The binder covers a patch of loops and helices on a tautomerase family protein from Anaerotruncus, a surface that mixes hydrophobic side chains, charged groups and exposed backbone. All structures and binding effects described here are computed predictions, not laboratory measurements.

Target sequence: MPSIKIFSARQKTAGQKRQLVAAVARAFTEQMGKQSNCAVALFETDCVSFPEGLDPLDYLIVEIDIFPGRTLDQKRALYRAVADGIRAAGQSTAGLKIVLHEPPLENWGIASGQVASEFLAKKGRGV

Starting design, an 80-residue minibinder: NSPEEKERIARKFLRKEVKKFKGGKKRPLTREEKEAIVERAYKRFPGIIPDKGFVKTLVAMSADDDDEVFINYIILYIVY

Each variant changes the working design, the best binder so far.

## Variant 1

What happens on changing tyrosine 42 to lysine, aspartate 51 to serine and tyrosine 73 to phenylalanine? Predicted affinity decreases, so the starting design stays. Binder Asp51 had hydrogen-bonded to target Thr71, while Tyr42 grazed target Arg70 and Tyr73 rested on target Leu120. The variant cannot be placed reliably, leaving the cause open.

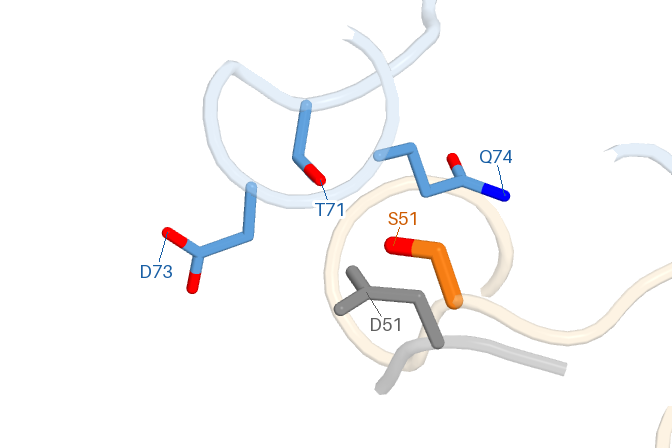
Aspartate 51 (gray) to serine (orange), overlaid on the earlier pose, with target Thr71, Asp73 and Gln74 in blue. Only one of the repeated predictions is pictured each time, with dashes for its possible hydrogen bonds; the discussion ignores those that don't recur across predictions.

## Variant 2

How about glutamate 7 to methionine, glutamate 68 to glutamine and valine 69 to phenylalanine? Predicted binding is much weaker, and the changes are dropped. Methionine cannot keep Glu7's salt bridge to target Lys122, and the other two positions had only brushed the target. Without a dependable pose, no single change can be blamed.

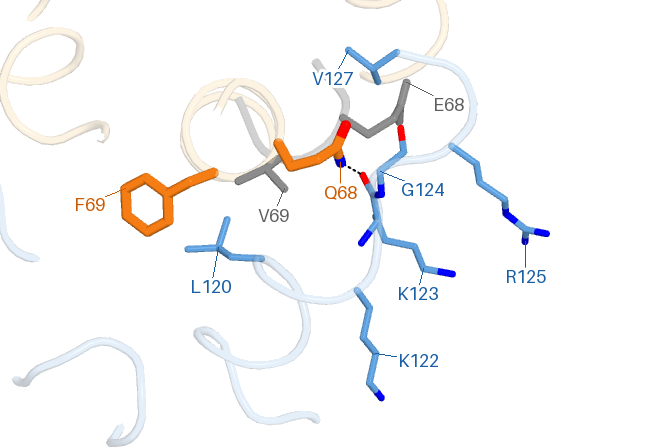
Glutamate 68 to glutamine and valine 69 to phenylalanine, near target Leu120, Lys123 and Gly124.

## Variant 3

What does proline 46 to glutamine do at the end of helix 2? It brings a predicted gain and is kept. Proline scarcely reached target Gly33 and Lys34. Glutamine packs against both and hydrogen-bonds to the target's Lys34 backbone and Gln35. Proline lacks a backbone NH, so its removal plausibly allows the new backbone pairing.

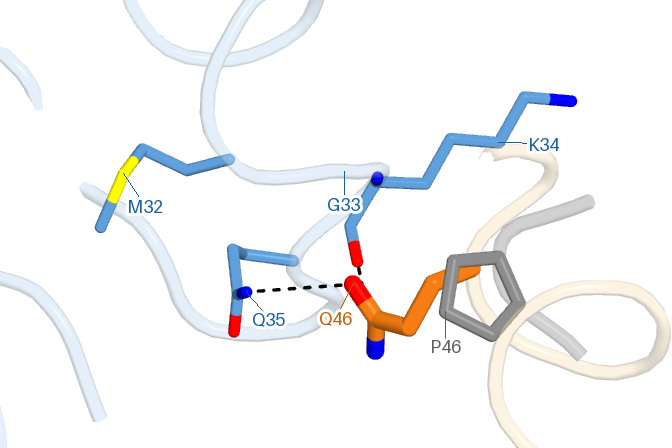
Proline 46 to glutamine, beside target Gly33, Lys34 and Gln35.

## Variant 4

What follows from phenylalanine 54 to tyrosine, threonine 57 to asparagine and valine 69 to tyrosine? Predicted affinity increases, and all three carry forward. In helix 3, Tyr54 adds contact with target Gln74, and Asn57 hydrogen-bonds to the backbone of target Gly69, where threonine only packed. In helix 4, Tyr69 settles against target Leu120, which valine hardly reached. Any of these may contribute.

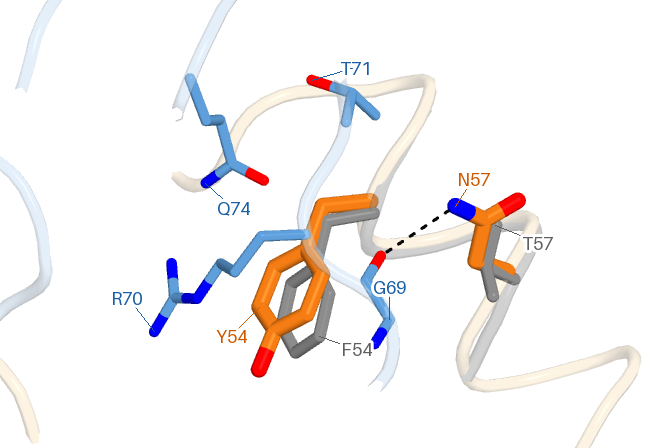
Phenylalanine 54 to tyrosine and threonine 57 to asparagine, with target Gly69, Arg70 and Gln74.

## Variant 5

How do glutamine 46 to glutamate, asparagine 57 to glutamine and glutamate 68 to glutamine fare? They make a poorer predicted binder and are set aside. Position 46 keeps its contacts, and Gln68 meets target Gly124. The longer Gln57 loses the hydrogen bond to target Gly69, a possible cause.

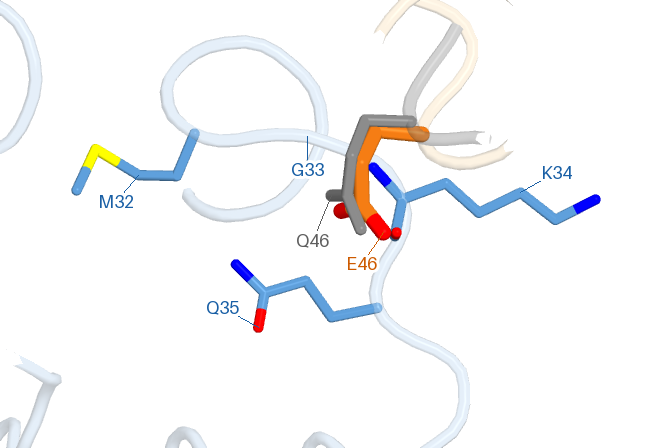
Glutamine 46 to glutamate, beside target Gly33 and Lys34.

## Variant 6

What about glutamate 7 to threonine, tyrosine 54 to phenylalanine and asparagine 57 to alanine? The variant is predicted to bind more weakly and is not kept. Each smaller side chain gives something up: Thr7 nearly leaves target Phe119, Phe54 misses target Gln74, and Ala57 loses the hydrogen bond to target Gly69.

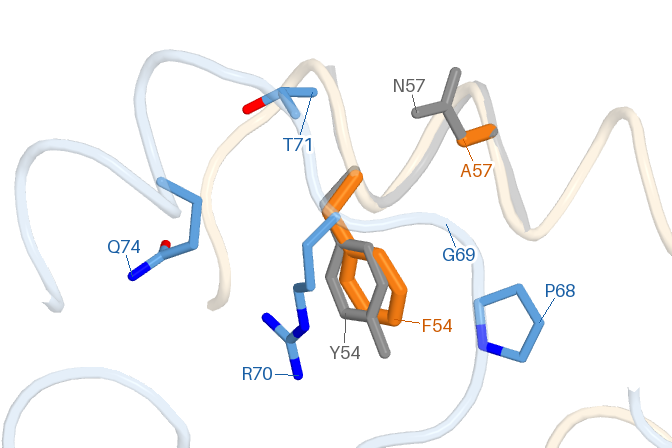
Tyrosine 54 to phenylalanine and asparagine 57 to alanine, with target Gly69, Arg70 and Gln74.

## Variant 7

And tyrosine 54 to phenylalanine alone? Predicted affinity is about the same, and tyrosine stays. The ring loses target Gln74 but still covers Gly69 and Arg70, while binder Asp51 regains its hydrogen bond to target Thr71. The hydroxyl appears dispensable, which points to the other changes in variants 4 and 6.

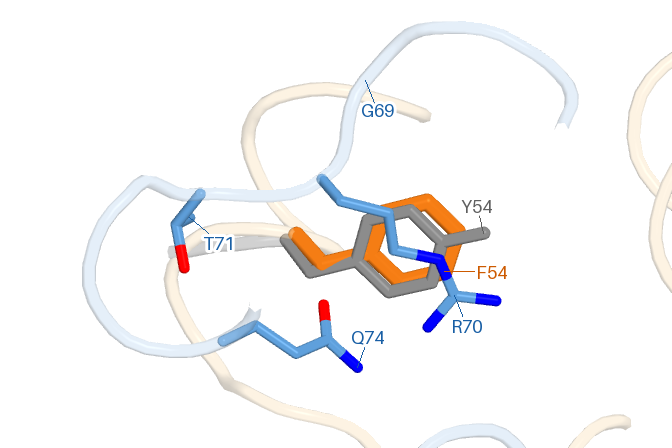
Tyrosine 54 to phenylalanine, with target Gly69, Arg70, Thr71 and Gln74.

## Variant 8

What does glutamate 68 to glutamine do by itself? Predicted binding is essentially unchanged, so glutamate remains. This helix 4 position merely skims the target, at Gly124 before and Lys122 after. The loss in variant 5 therefore more likely arose at position 46 or 57.

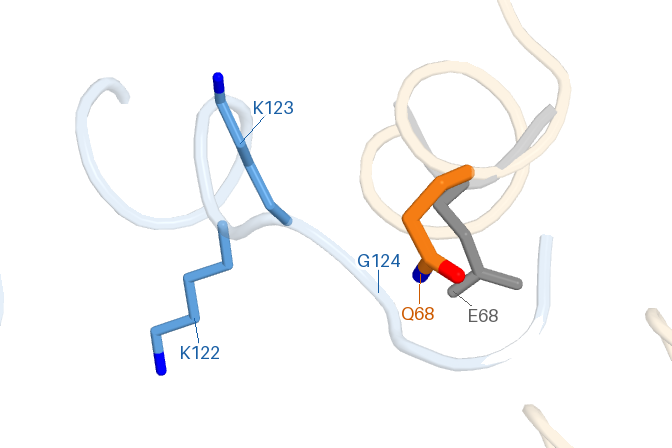
Glutamate 68 to glutamine, near target Lys122, Lys123 and Gly124.

## Variant 9

What comes of glutamine 46 to tryptophan, aspartate 51 to tyrosine and asparagine 72 to methionine? A large predicted loss rules them out. Tyr51 still touches target Gln74, but Trp46 loses the hydrogen bonds to target Lys34, and Met72 the one to target Leu120. Hydrophobic bulk seems a poor substitute for these bonds to the target's backbone.

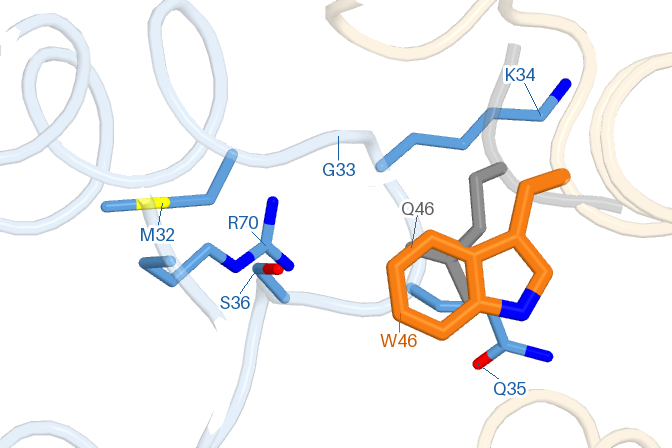
Glutamine 46 to tryptophan, with target Gly33, Lys34 and Gln35.

## Variant 10

Does glutamate 4 to valine, in helix 1, matter? Predicted affinity holds about level, and the working design stands. Neither side chain makes lasting contact with the target, which probably explains the indifference.

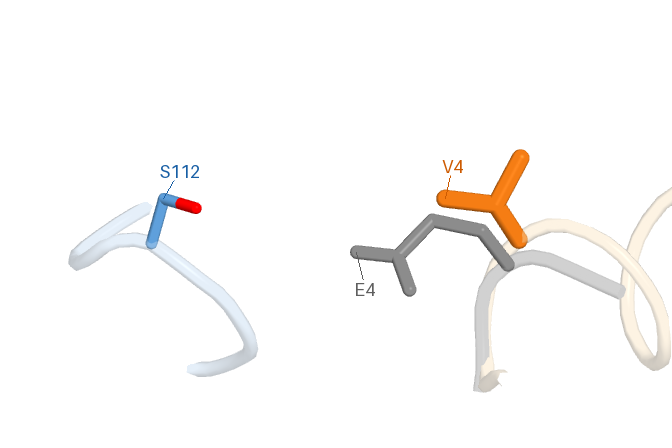
Glutamate 4 to valine, with target Ser112.

## Variant 11

Where do proline 3 to isoleucine, glutamine 46 to glycine and tyrosine 54 to phenylalanine lead? Predicted binding is much the same, and none is adopted. Position 3 stays marginal, and Phe54 behaves as before. Gly46 has no side chain yet retains the backbone pairing with target Lys34, suggesting that this pairing matters more than glutamine itself.

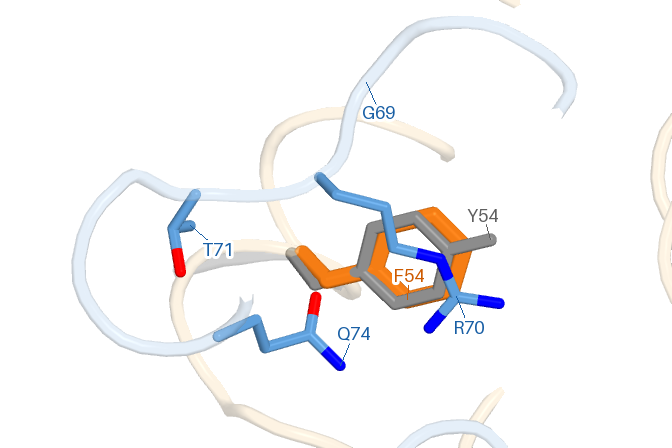
Tyrosine 54 to phenylalanine, beside target Gly69, Arg70 and Gln74.

## Variant 12

How about proline 3 to isoleucine, lysine 6 to arginine and glycine 47 to glutamate? This variant is predicted to bind more tightly and becomes the working design. Glu47 forms a salt bridge with target Lys34 from a previously idle loop position. Arg6 hydrogen-bonds to the backbone of target Ser36, a residue lysine also engaged, and Ile3 only grazes target Asn37. The charge pair is a plausible cause, though it is not tested alone.

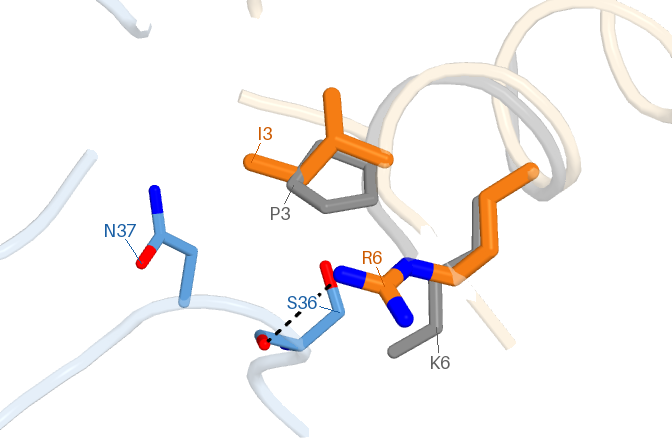
Lysine 6 to arginine and proline 3 to isoleucine, with target Ser36 and Asn37.

## Variant 13

What happens with isoleucine 48 to phenylalanine, asparagine 57 to aspartate and glutamate 68 to leucine? Predicted affinity decreases sharply, and the variant is discarded. Phe48 leaves target Met32 for Gln35, and Asp57 lacks the amide that can donate a hydrogen bond to target Gly69. The binder shifts, breaking Gln46's backbone pairing with target Lys34. New contacts, including Leu68 against target Lys123, apparently cannot compensate.

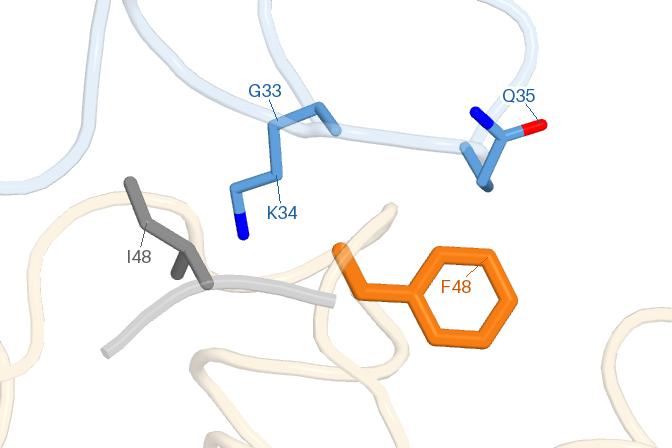
Isoleucine 48 to phenylalanine, with the old binder overlaid on the new pose, beside target Gly33, Lys34 and Gln35.

## Variant 14

How do tyrosine 42 to tryptophan, aspartate 51 to leucine and asparagine 57 to isoleucine compare? Predicted binding is weaker, so nothing carries forward. Trp42 remains peripheral, and Leu51 adds contact with target Asp73. Ile57 lies against target Gly69 without hydrogen-bonding, again suggesting that packing alone falls short there.

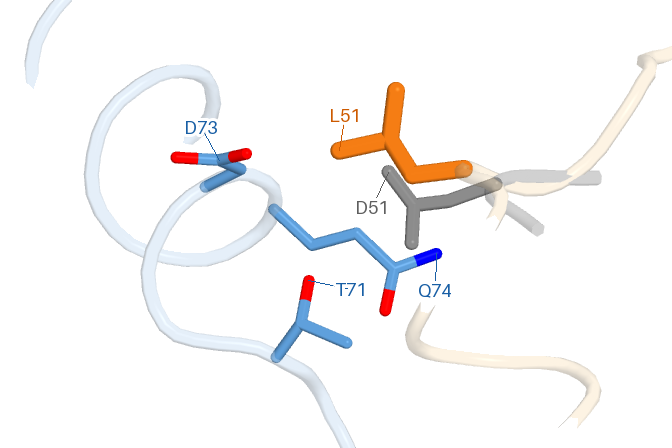
Aspartate 51 to leucine, with target Thr71, Asp73 and Gln74.

## Variant 15

What of glutamate 47 to glycine, aspartate 51 to glutamate and asparagine 57 to threonine? They give a far poorer predicted binder and are dropped. The salt bridge to target Lys34 and the hydrogen bond to target Gly69 both vanish. Glu51 hydrogen-bonds to target Thr71 but sits near target Asp73, where like charges may repel.

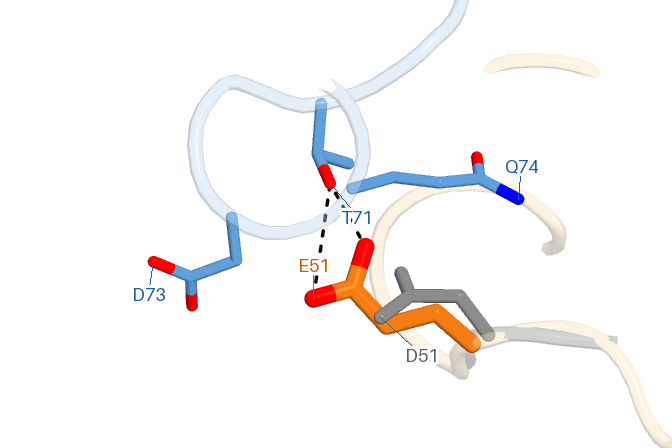
Aspartate 51 to glutamate, with target Thr71, Asp73 and Gln74.

## Variant 16

What results from glutamate 47 to glutamine, leucine 76 to tryptophan and tyrosine 80 to leucine? The predicted loss is large, and the working design stays. Leu76 had nestled among target Phe67, Leu105, Ala116 and Phe119, and Tyr80 against target Ile110 and Phe119. Tryptophan may crowd its site, leucine may underfill its own, and glutamine cannot form the salt bridge, but no trustworthy pose emerges to check this.

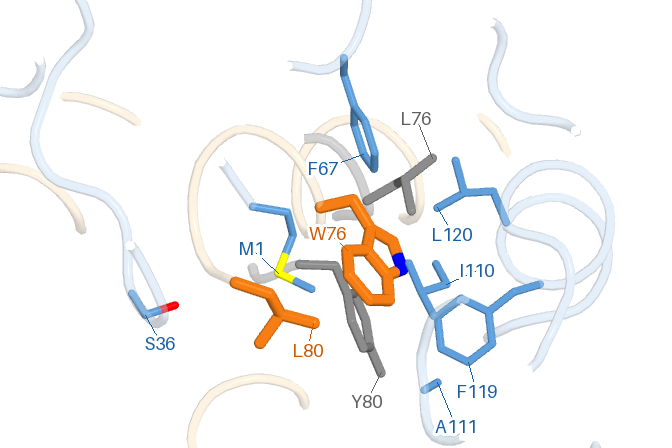
Leucine 76 to tryptophan and tyrosine 80 to leucine, with target Phe67, Ile110 and Phe119.

## Variant 17

What does tyrosine 73 to phenylalanine do alone? Predicted affinity barely moves, and tyrosine is retained. This helix 4 ring loses target Leu105 but keeps Leu120. The hydroxyl seems unnecessary here, hinting that the loss in variant 1 came from its other changes.

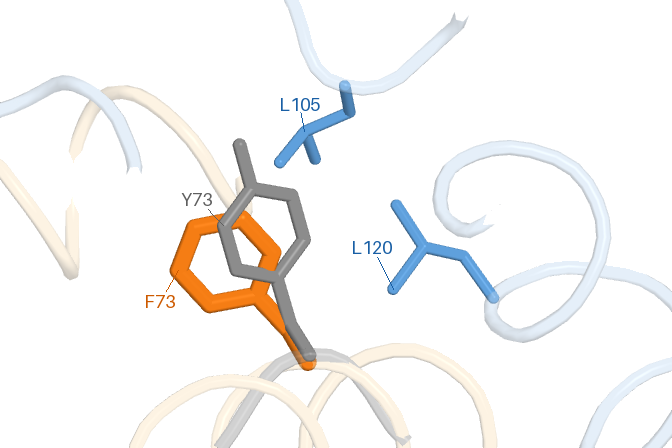
Tyrosine 73 to phenylalanine, with target Leu105 and Leu120.

## What the target wants

The best design is variant 12, which also carries the changes from variants 3 and 4. Its interface is confidently modelled, and its predicted binding is much stronger than the starting design's.

Final sequence: NSIEERERIARKFLRKEVKKFKGGKKRPLTREEKEAIVERAYKRFQEIIPDKGYVKNLVAMSADDDDEYFINYIILYIVY

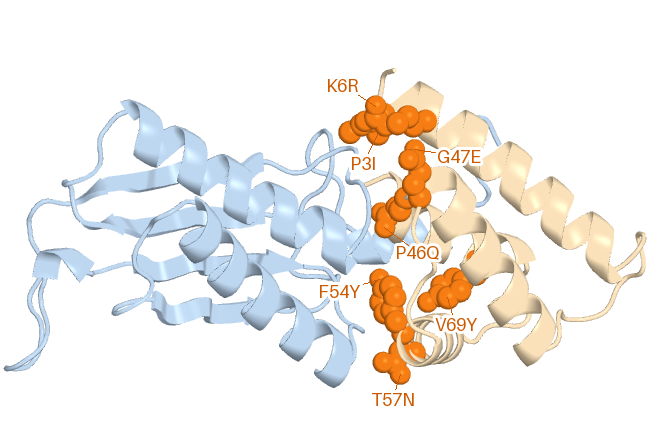
The final complex, with the target pale blue, the binder pale orange and side chains that differ from the start as orange spheres.

The predictions favor a hydrophobic face along helix 4 and the binder's tail, with Ile75, Leu76 and aromatic rings at 69, 73, 77 and 80 covering the target's Phe67, Leu105, Ile110, Phe119 and Leu120. Around it, they favor hydrogen bonds to exposed backbone: Asn57 to target Gly69, Asn72 to target Leu120, Arg6 to target Ser36, and the main chain of position 46, as glutamine or glycine, to target Lys34. Glutamate at 47 complements that lysine, isoleucine at 48 fits against target Met32, and either tyrosine or phenylalanine serves at 54 and 73.

They disfavor proline at 46. Judging only from combined changes, they also argue against replacing Asn57 or Asn72, placing large rings at 46, 48 or 76, shrinking Tyr80, and bringing negative charge close to target Asp73.